Designing a nanobody against an Apibacter DUF4286 domain-containing protein

Target sequence: MIIYSESFHVEYLVEKEWMIWVKNTLIPEIYKVQKFTKVIFSKVISHTDESGCTYSLQYYTNSKKDLEDYYNNHSDKFARLLFDKFGTKILSFKTELELIESFEF

Starting nanobody, numbered sequentially like the target: QVQLVESGGGLVQAGGSLRLSCAASGLSYYGYSRGWFRQAPGKEREFVAAIYQRVVPYYADSVKGRFTISRDNSKNTQYLQMNSLKPEDTAVYYCAASNASFLRPEGLADYWGQGTQVTVSS

The predicted pose of the binder on its target:
Amino acid sequence: MIIYSESFHVEYLVEKEWMIWVKNTLIPEIYKVQKFTKVIFSKVISHTDESGCTYSLQYYTNSKKDLEDYYNNHSDKFARLLFDKFGTKILSFKTELELIESFEF
Amino acid sequence: QVQLVESGGGLVQAGGSLRLSCAASGLSYYGYSRGWFRQAPGKEREFVAAIYQRVVPYYADSVKGRFTISRDNSKNTQYLQMNSLKPEDTAVYYCAASNASFLRPEGLADYWGQGTQVTVSS
């Protein structure tokens, strides 16, 4: 299980519109890609700054191969959609995680 | 270990052209935006051009229409085509890379090259 994690710094001026776009456009389009089994959408509450908030999208995929297929065949479309709508008001950072184990308490 | 190596600098007359190259090693295709900054003598380093998430080029206002950023993924190399050069373009040009979706004009990047000198004579 691979977790593709993306953090977004979202300027306050576009936050409301970006949240709507994530739910109504991004997530349905990500579902159509058929490479991900779960997506967790979270707001980072430990740090804020004067210009915006930070959000997280964590995409669960079964394999590194499926993630590579996403990068090669689909990811550029989403980058272009995000830029066309929000320009540089959204800054994001990417990381890949391998799920080693989860524990329930 | 990421290395960025610039080449293609030199002396050119005003109105001329140069093409800069930045060869990268140790970068994965995943996660790094890349671009160019420059620093003239006695001035702060300033943004020139970059590519948003590998797909959308963007430029400082001072170079729009004259400079073009591009890349060759098979060579892990990016290029800066500089046309209609002016004496004001004289600077050391730096290749930069970041884990961010784009390089901000404030000049924060994770990796920097050593720089290549561009000199534009009047």
């Amino acid at each position: 299980m691979i977790i593709y994690s993306e953090s977004f710094h979202v300027e306050y001026l576009v936050e409301k519109e970006w949240m709507i776009w994530v739910k109504n456009t991004l997530i349905p389009e990500i579902y159509k890609v058929q490479k991900f089994t779960k997506v967790i959408f979270s707001k980072v509450i430990s740090h804020t700054d004067e210009s915006g908030c930070t959000y997280s999208l964590q995409y669960y995929t079964n394999s590194k191969k499926d993630l590579e297929d996403y990068y090669n065949n689909h990811s550029d479309k989403f980058a272009r959609l995000l830029f066309d709508k929000f320009g540089t008001k959204i800054l994001s950072f990417k990381t890949e995680l391998e799920l080693i184990e989860s524990f329930e308490f | 270990q990421v290395q960025l190596v610039e080449s293609g600098g030199g002396l050119v007359q005003a109105g001329g052209s140069l093409r800069l190259s930045c060869a990268a090693s140790g970068l994965s295709y995943y996660g790094y935006s890349r671009g160019w900054f420059r620093q003239a003598p006695g001035k702060e380093r300033e943004f020139v051009a970059a590519i948003y998430q590998r797909v959308v080029p963007y430029y400082a206002d001072s170079v729009k229409g004259r400079f073009t950023i591009s890349r060759d993924n098979s060579k892990n190399t990016q290029y800066l085509q500089m046309n209609s050069l002016k004496p004001e373009d004289t600077a050391v040009y730096y290749c930069a890379a970041s884990n961010a979706s784009f390089l901000r004009p404030e000049g924060l990047a994770d990796y920097w090259g050593q720089g290549t000198q561009v000199t534009v004579s009047s």

All structures and binding effects here are computational predictions, not experimental measurements.

1. S28R/G31L changes CDR1 of the starting nanobody, which has no reliable pose from which to read contacts. The pair is likely an improvement and becomes the template, the design on which further variants are built. R28 forms salt bridges with target E68 and E96, while L31 packs against target K94 and E96. Complementary charge and added nonpolar surface plausibly anchor the loop together.

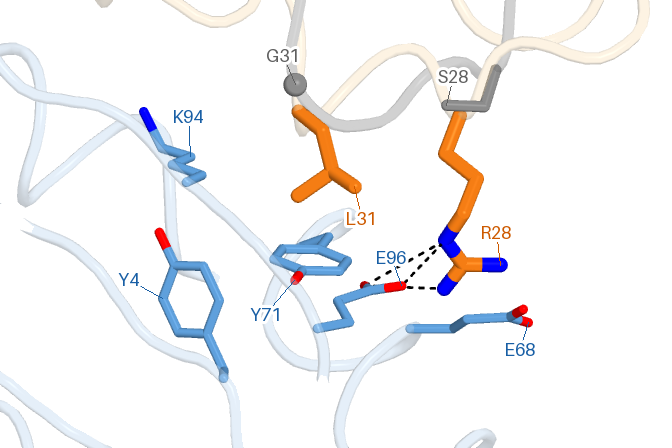
S28R/G31L near target E68, K94 and E96, with old side chains gray, new ones orange and target residues blue. Here and below, any dashes link polar atoms that lie close in one sampled model; the text follows the consensus of the predictions, so the two can differ.

2. Y29F/Y52S/R54A/F102H spans all three CDRs. In the template, Y29 hydrogen-bonds to target N72, Y52 rests on target F83, R54 engages target S75 and D76, and F102 lies against target T88 and L91. With these mutations, the complex is expected to be far less stable. No dependable pose emerges, perhaps because aromatic packing and the R54 salt bridge are given up at once.

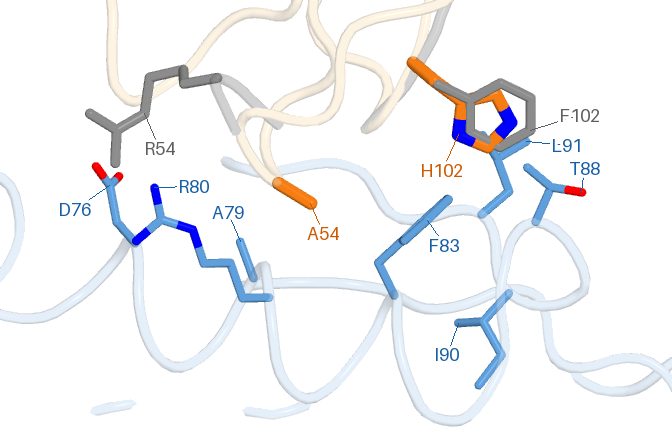
R54A and F102H laid onto the template's pose, near target D76, T88 and L91.

3. Y29T/Y30G/N99D/R104G alters CDR1 and CDR3. Y29 bonds to target N72 and Y30 packs on target Y71; N99 meets target F93 and the K94 backbone, while R104 grazes target L91. According to the structural model, binding decreases sharply, and the nanobody cannot be placed with confidence. Glycine at 30 removes a ring and may loosen the loop, though any of the mutations could contribute.

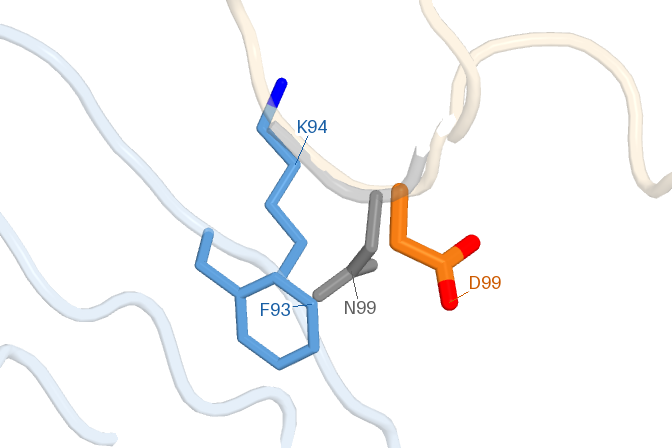
N99D beside target F93 and K94.

4. Y29F/F102L removes the hydroxyl that bonds to target N72 and shrinks the CDR3 side chain touching target T88 and L91. This is likely a poorer binder than the template. Its pose is uncertain, so the cost cannot be divided between the lost hydrogen bond and the altered packing.

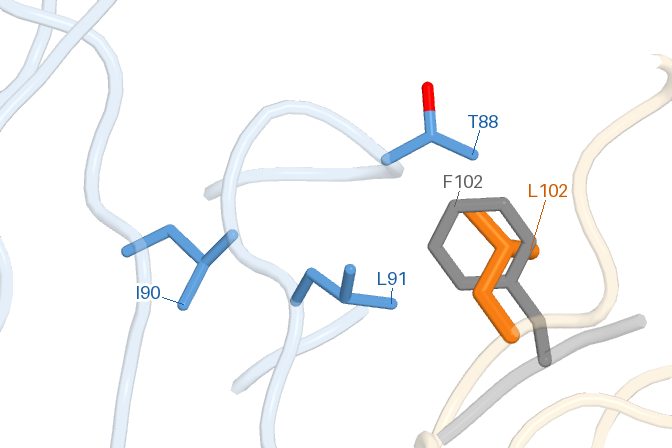
F102L beside target T88, I90 and L91.

5. S101K/F102S changes neighbors in CDR3. S101 hydrogen-bonds to the backbone of target S92, as paired strands do, and F102 covers target T88 and L91. The bottom line is much poorer predicted binding, with no settled pose. Lysine may be too long to sit against the strand, and serine offers little to a nonpolar patch.

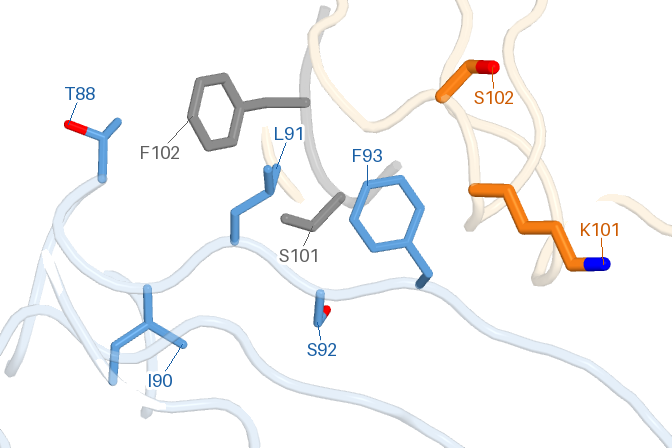
S101K/F102S laid onto the template's pose, along target T88, L91 and S92.

6. Y29N/P57T/Y58L/F102L replaces the residue bonded to target N72, two CDR2 residues without steady contacts, and the ring on target T88 and L91. The binder is likely tighter than the template and takes its place. L102 packs on target F83, while N29, T57 and L58 make no lasting contact. Binder Y30 takes over the bond to target N72, and binder Y52 moves from target F83 to A79 and K94, displacing contacts made by binder Q53 and V55. Since F102L also appears in variant 4, the gain probably depends on the combination.

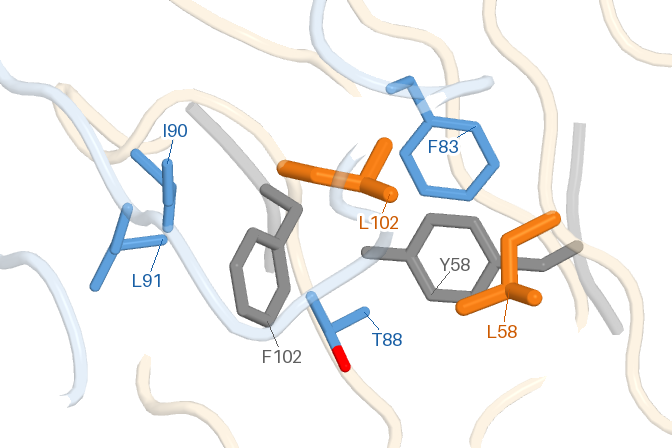
F102L and Y58L with target F83, T88 and L91.

7. R28Y/R104T removes two arginines: R28 pairs with target E68 and E96, and R104 packs on target T88 and bonds to its backbone. The change is likely a major setback. Y28 only brushes target K64, E68, Y71 and E96, and T104 scarcely reaches target T88. A neutral ring cannot form salt bridges, which may explain much of the loss.

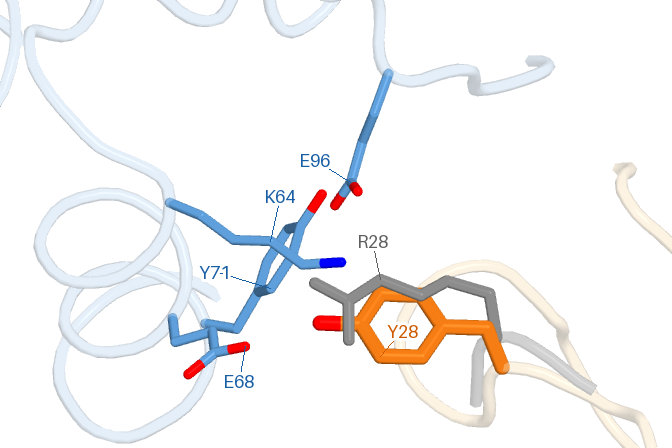
R28Y among target K64, E68, Y71 and E96.

8. L31A/Y52H shrinks the CDR1 leucine lying on target K94 and E96, along with the CDR2 tyrosine that packs on target A79 and hydrogen-bonds to K94. Assuming the binder acquires both, the modelled complex is much less stable. No credible pose remains. Both old residues cover the nonpolar stem of target K94, which shorter side chains probably leave exposed.

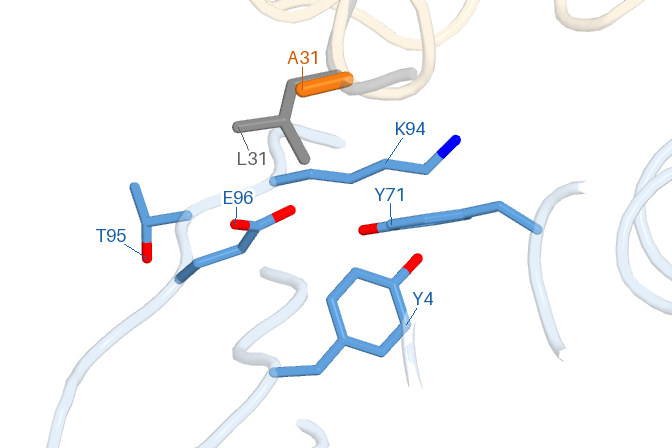
L31A near target K94, T95 and E96.

9. R28S/N99Y/A100E/S101A affects the salt bridges to target E68 and E96 and a run of CDR3. There, N99 bonds to the target K94 backbone, A100 packs on target L91 and F93, and S101 bonds to target S92. The model predicts a large decrease in binding and finds no convincing pose. Besides losing the arginine, the variant brings bulk and charge to a strand that seems to suit compact residues.

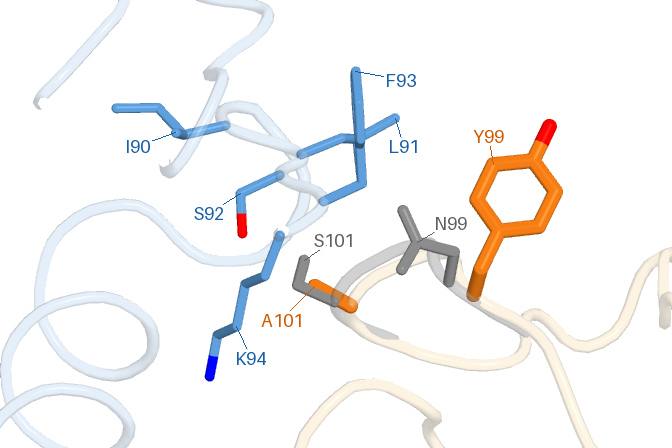
S101A and N99Y along target S92, F93 and K94.

10. Y30R/Y52S/Q53E/V55G mostly concerns helical contacts. Y30 touches target Y71 and N72, Y52 target A79 and K94, Q53 target D76 and A79, and V55 target D76 and R80. The result is likely a far poorer binder than the template, and its position is unresolved. Losing both rings and the valine plausibly strips away too much packing, but no single mutation can be blamed.

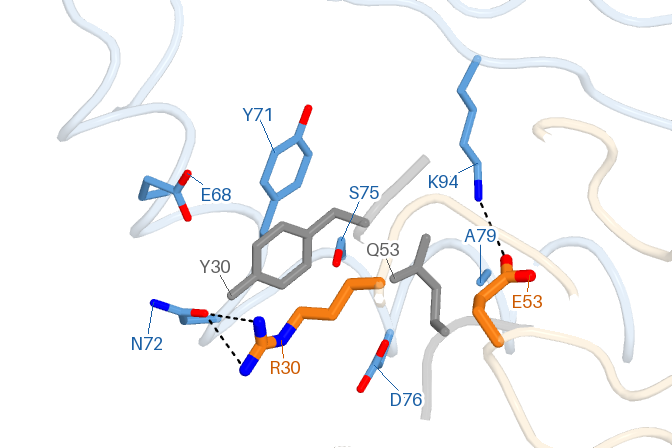
Y30R and Q53E near target Y71, N72, D76 and K94.

11. Y52F/V55M makes conservative changes in CDR2, where Y52 hydrogen-bonds to target K94 and V55 fits against target D76 and R80. The upshot is much weaker predicted binding, without a trustworthy pose. Phenylalanine keeps the ring but lacks the hydroxyl, so that group may matter; alternatively, the longer methionine may fit poorly against the helix.

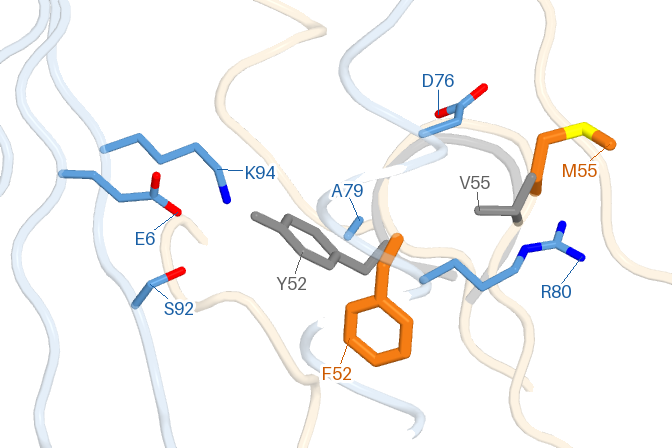
Y52F/V55M near target D76, A79, R80 and K94.

12. Y52L/R54Q replaces the ring on target A79 and K94 and the arginine that pairs with target D76 and bonds to the N72 backbone. The binder is likely far looser than the template. No pose is well supported. Leucine's side chain cannot hydrogen-bond and glutamine has no charge, so polar anchoring is probably lost at both positions.

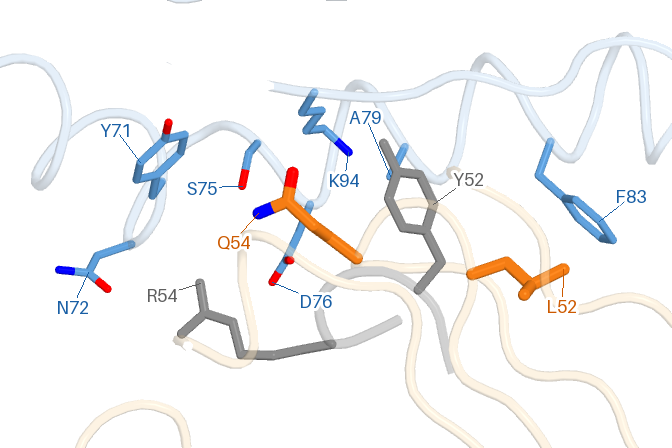
Y52L/R54Q laid onto the template's pose, near target N72, D76, A79 and K94.

13. S101T/L102F enlarges the serine paired with target S92 and the leucine on target F83. This is likely a setback. T101 keeps the backbone bonds and adds a hydrogen bond to target S92, and F102 reaches target F83, T88 and L91. Binder L58 also meets target F83, although binder Q53 leaves target D76. These seemingly richer contacts do not explain the outcome.

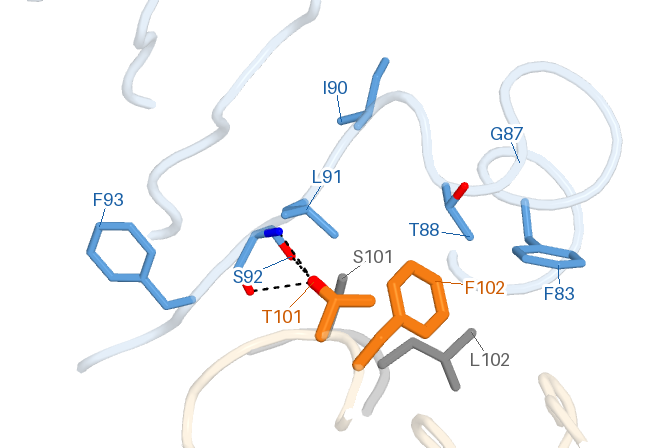
S101T/L102F with target F83, T88, L91 and S92.

14. R28P/Q53K changes the partner of target E68 and E96 and the glutamine resting on target D76 and A79. With both in place, the complex is expected to be less stable. P28 makes no steady contact, and K53 retains the packing without forming a salt bridge. Binder N99 gains a backbone bond to target K94, but binder L31 slips off that lysine and binder R104 loses its bond to target T88. The missing R28 charge is a plausible cause.

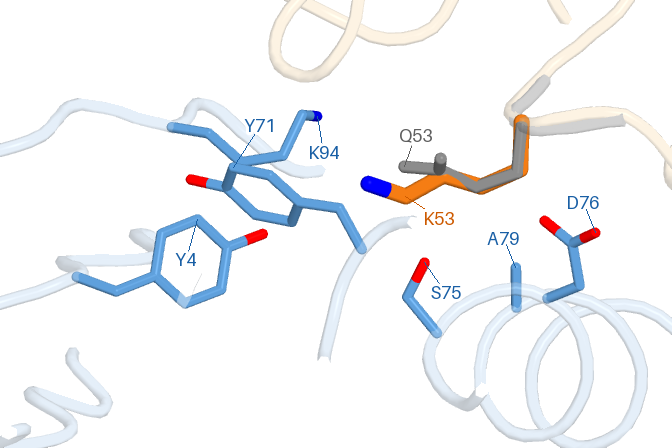
Q53K near target S75, D76, A79 and K94.

15. Q53E/A109V alters that same CDR2 glutamine on target D76 and A79, plus a CDR3 alanine with no steady contact. According to the structural model, binding increases, and this becomes the template. E53 forms a salt bridge with target K94 and a hydrogen bond to target S75, which apparently outweigh its closeness to the like-charged target D76. Binder Y52 switches its hydrogen bond from target K94 to S92. Binder L58 takes over target F83 as L102 shifts to target T88, and binder R104 loses its bond there. V109 makes no steady contact, but an indirect contribution cannot be excluded. Q53E also occurs in variant 10, whose other mutations may have masked any benefit.

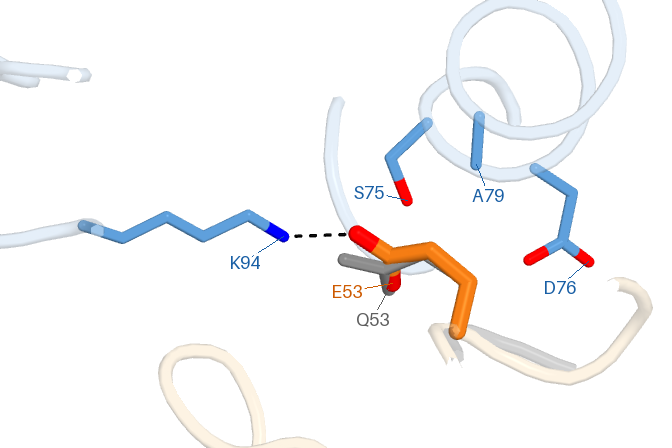
Q53E among target S75, D76, A79 and K94.

16. Y30R/S101G replaces the tyrosine lying across target E68, Y71 and N72 and the serine on target S92. This is likely a much poorer binder than the template. R30 gains a salt bridge with target E68 and still contacts Y71 and N72, but G101 keeps only the backbone pairing. Binder L58, A100 and L102 lose packing on target F83, L91 and T88, respectively. The new charge pair seemingly cannot offset the lost ring and a looser CDR3.

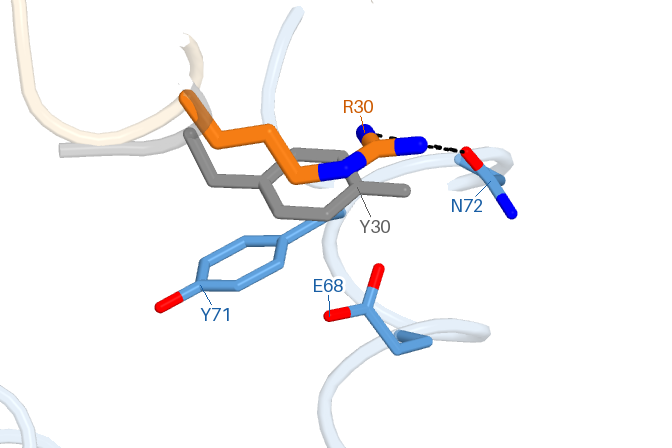
Y30R beside target E68, Y71 and N72.

17. R28S/L31R removes the arginine bridging target E68 and E96 and introduces one where leucine packs on target K94 and E96. The bottom line is far poorer predicted binding. S28 has no steady contact, and R31 touches target E96 without a salt bridge, though binder Y30 gains a backbone bond to target K94. Positive charge in this loop appears useful only when suitably placed.

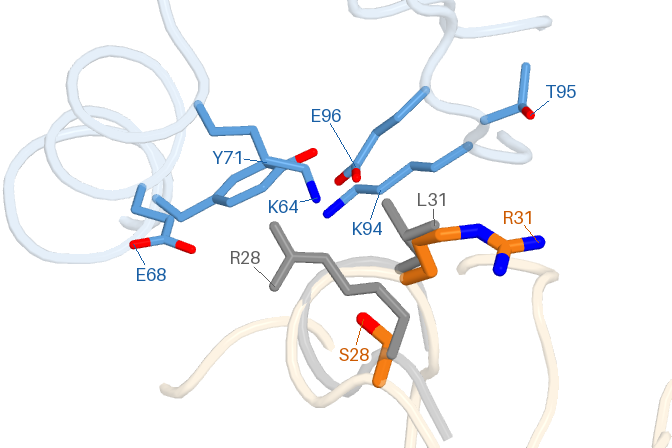
R28S/L31R near target E68, K94 and E96.

The best design is variant 15, which carries S28R/Y29N/G31L/Q53E/P57T/Y58L/F102L/A109V. It has a confidently modelled interface and is predicted to bind far better than the start.

Final sequence: QVQLVESGGGLVQAGGSLRLSCAASGLRNYLYSRGWFRQAPGKEREFVAAIYERVVTLYADSVKGRFTISRDNSKNTQYLQMNSLKPEDTAVYYCAASNASLLRPEGLVDYWGQGTQVTVSS

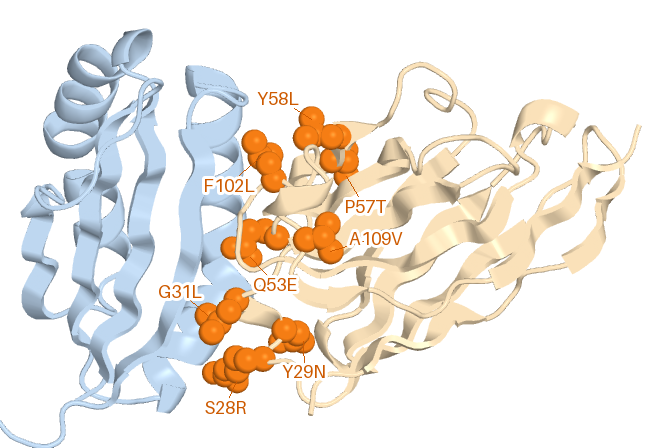
The final complex, with the target pale blue, the binder pale orange and side chains that differ from the start as orange spheres.

The predictions favor a binder that spans the target's helices and neighboring strands, though individual preferences are inferred from combined mutations. In CDR1, they favor arginine at 28 between target E68 and E96, tyrosine at 30 on target Y71 and N72, and leucine at 31 over target K94 and E96.

In CDR2, they favor tyrosine at 52, packing on target A79 and K94 and hydrogen-bonding to target E6 and S92. Glutamate at 53 pairs with target K94, and arginine at 54 with target D76. Aliphatic residues at 55, 56 and 58 cover the helix from target D76 to F83.

In CDR3, they favor compact N99, A100 and S101 along the target strand from L91 to K94. Leucines at 102 and 108 pack on target L91, with L102 also reaching target T88.

The predictions argue against removing the charge at 28 or 54, replacing the tyrosine at 30 or 52, or putting bulk, charge or glycine in the stretch from 99 to 101. An extra salt bridge or hydrogen bond is not enough on its own to improve predicted binding.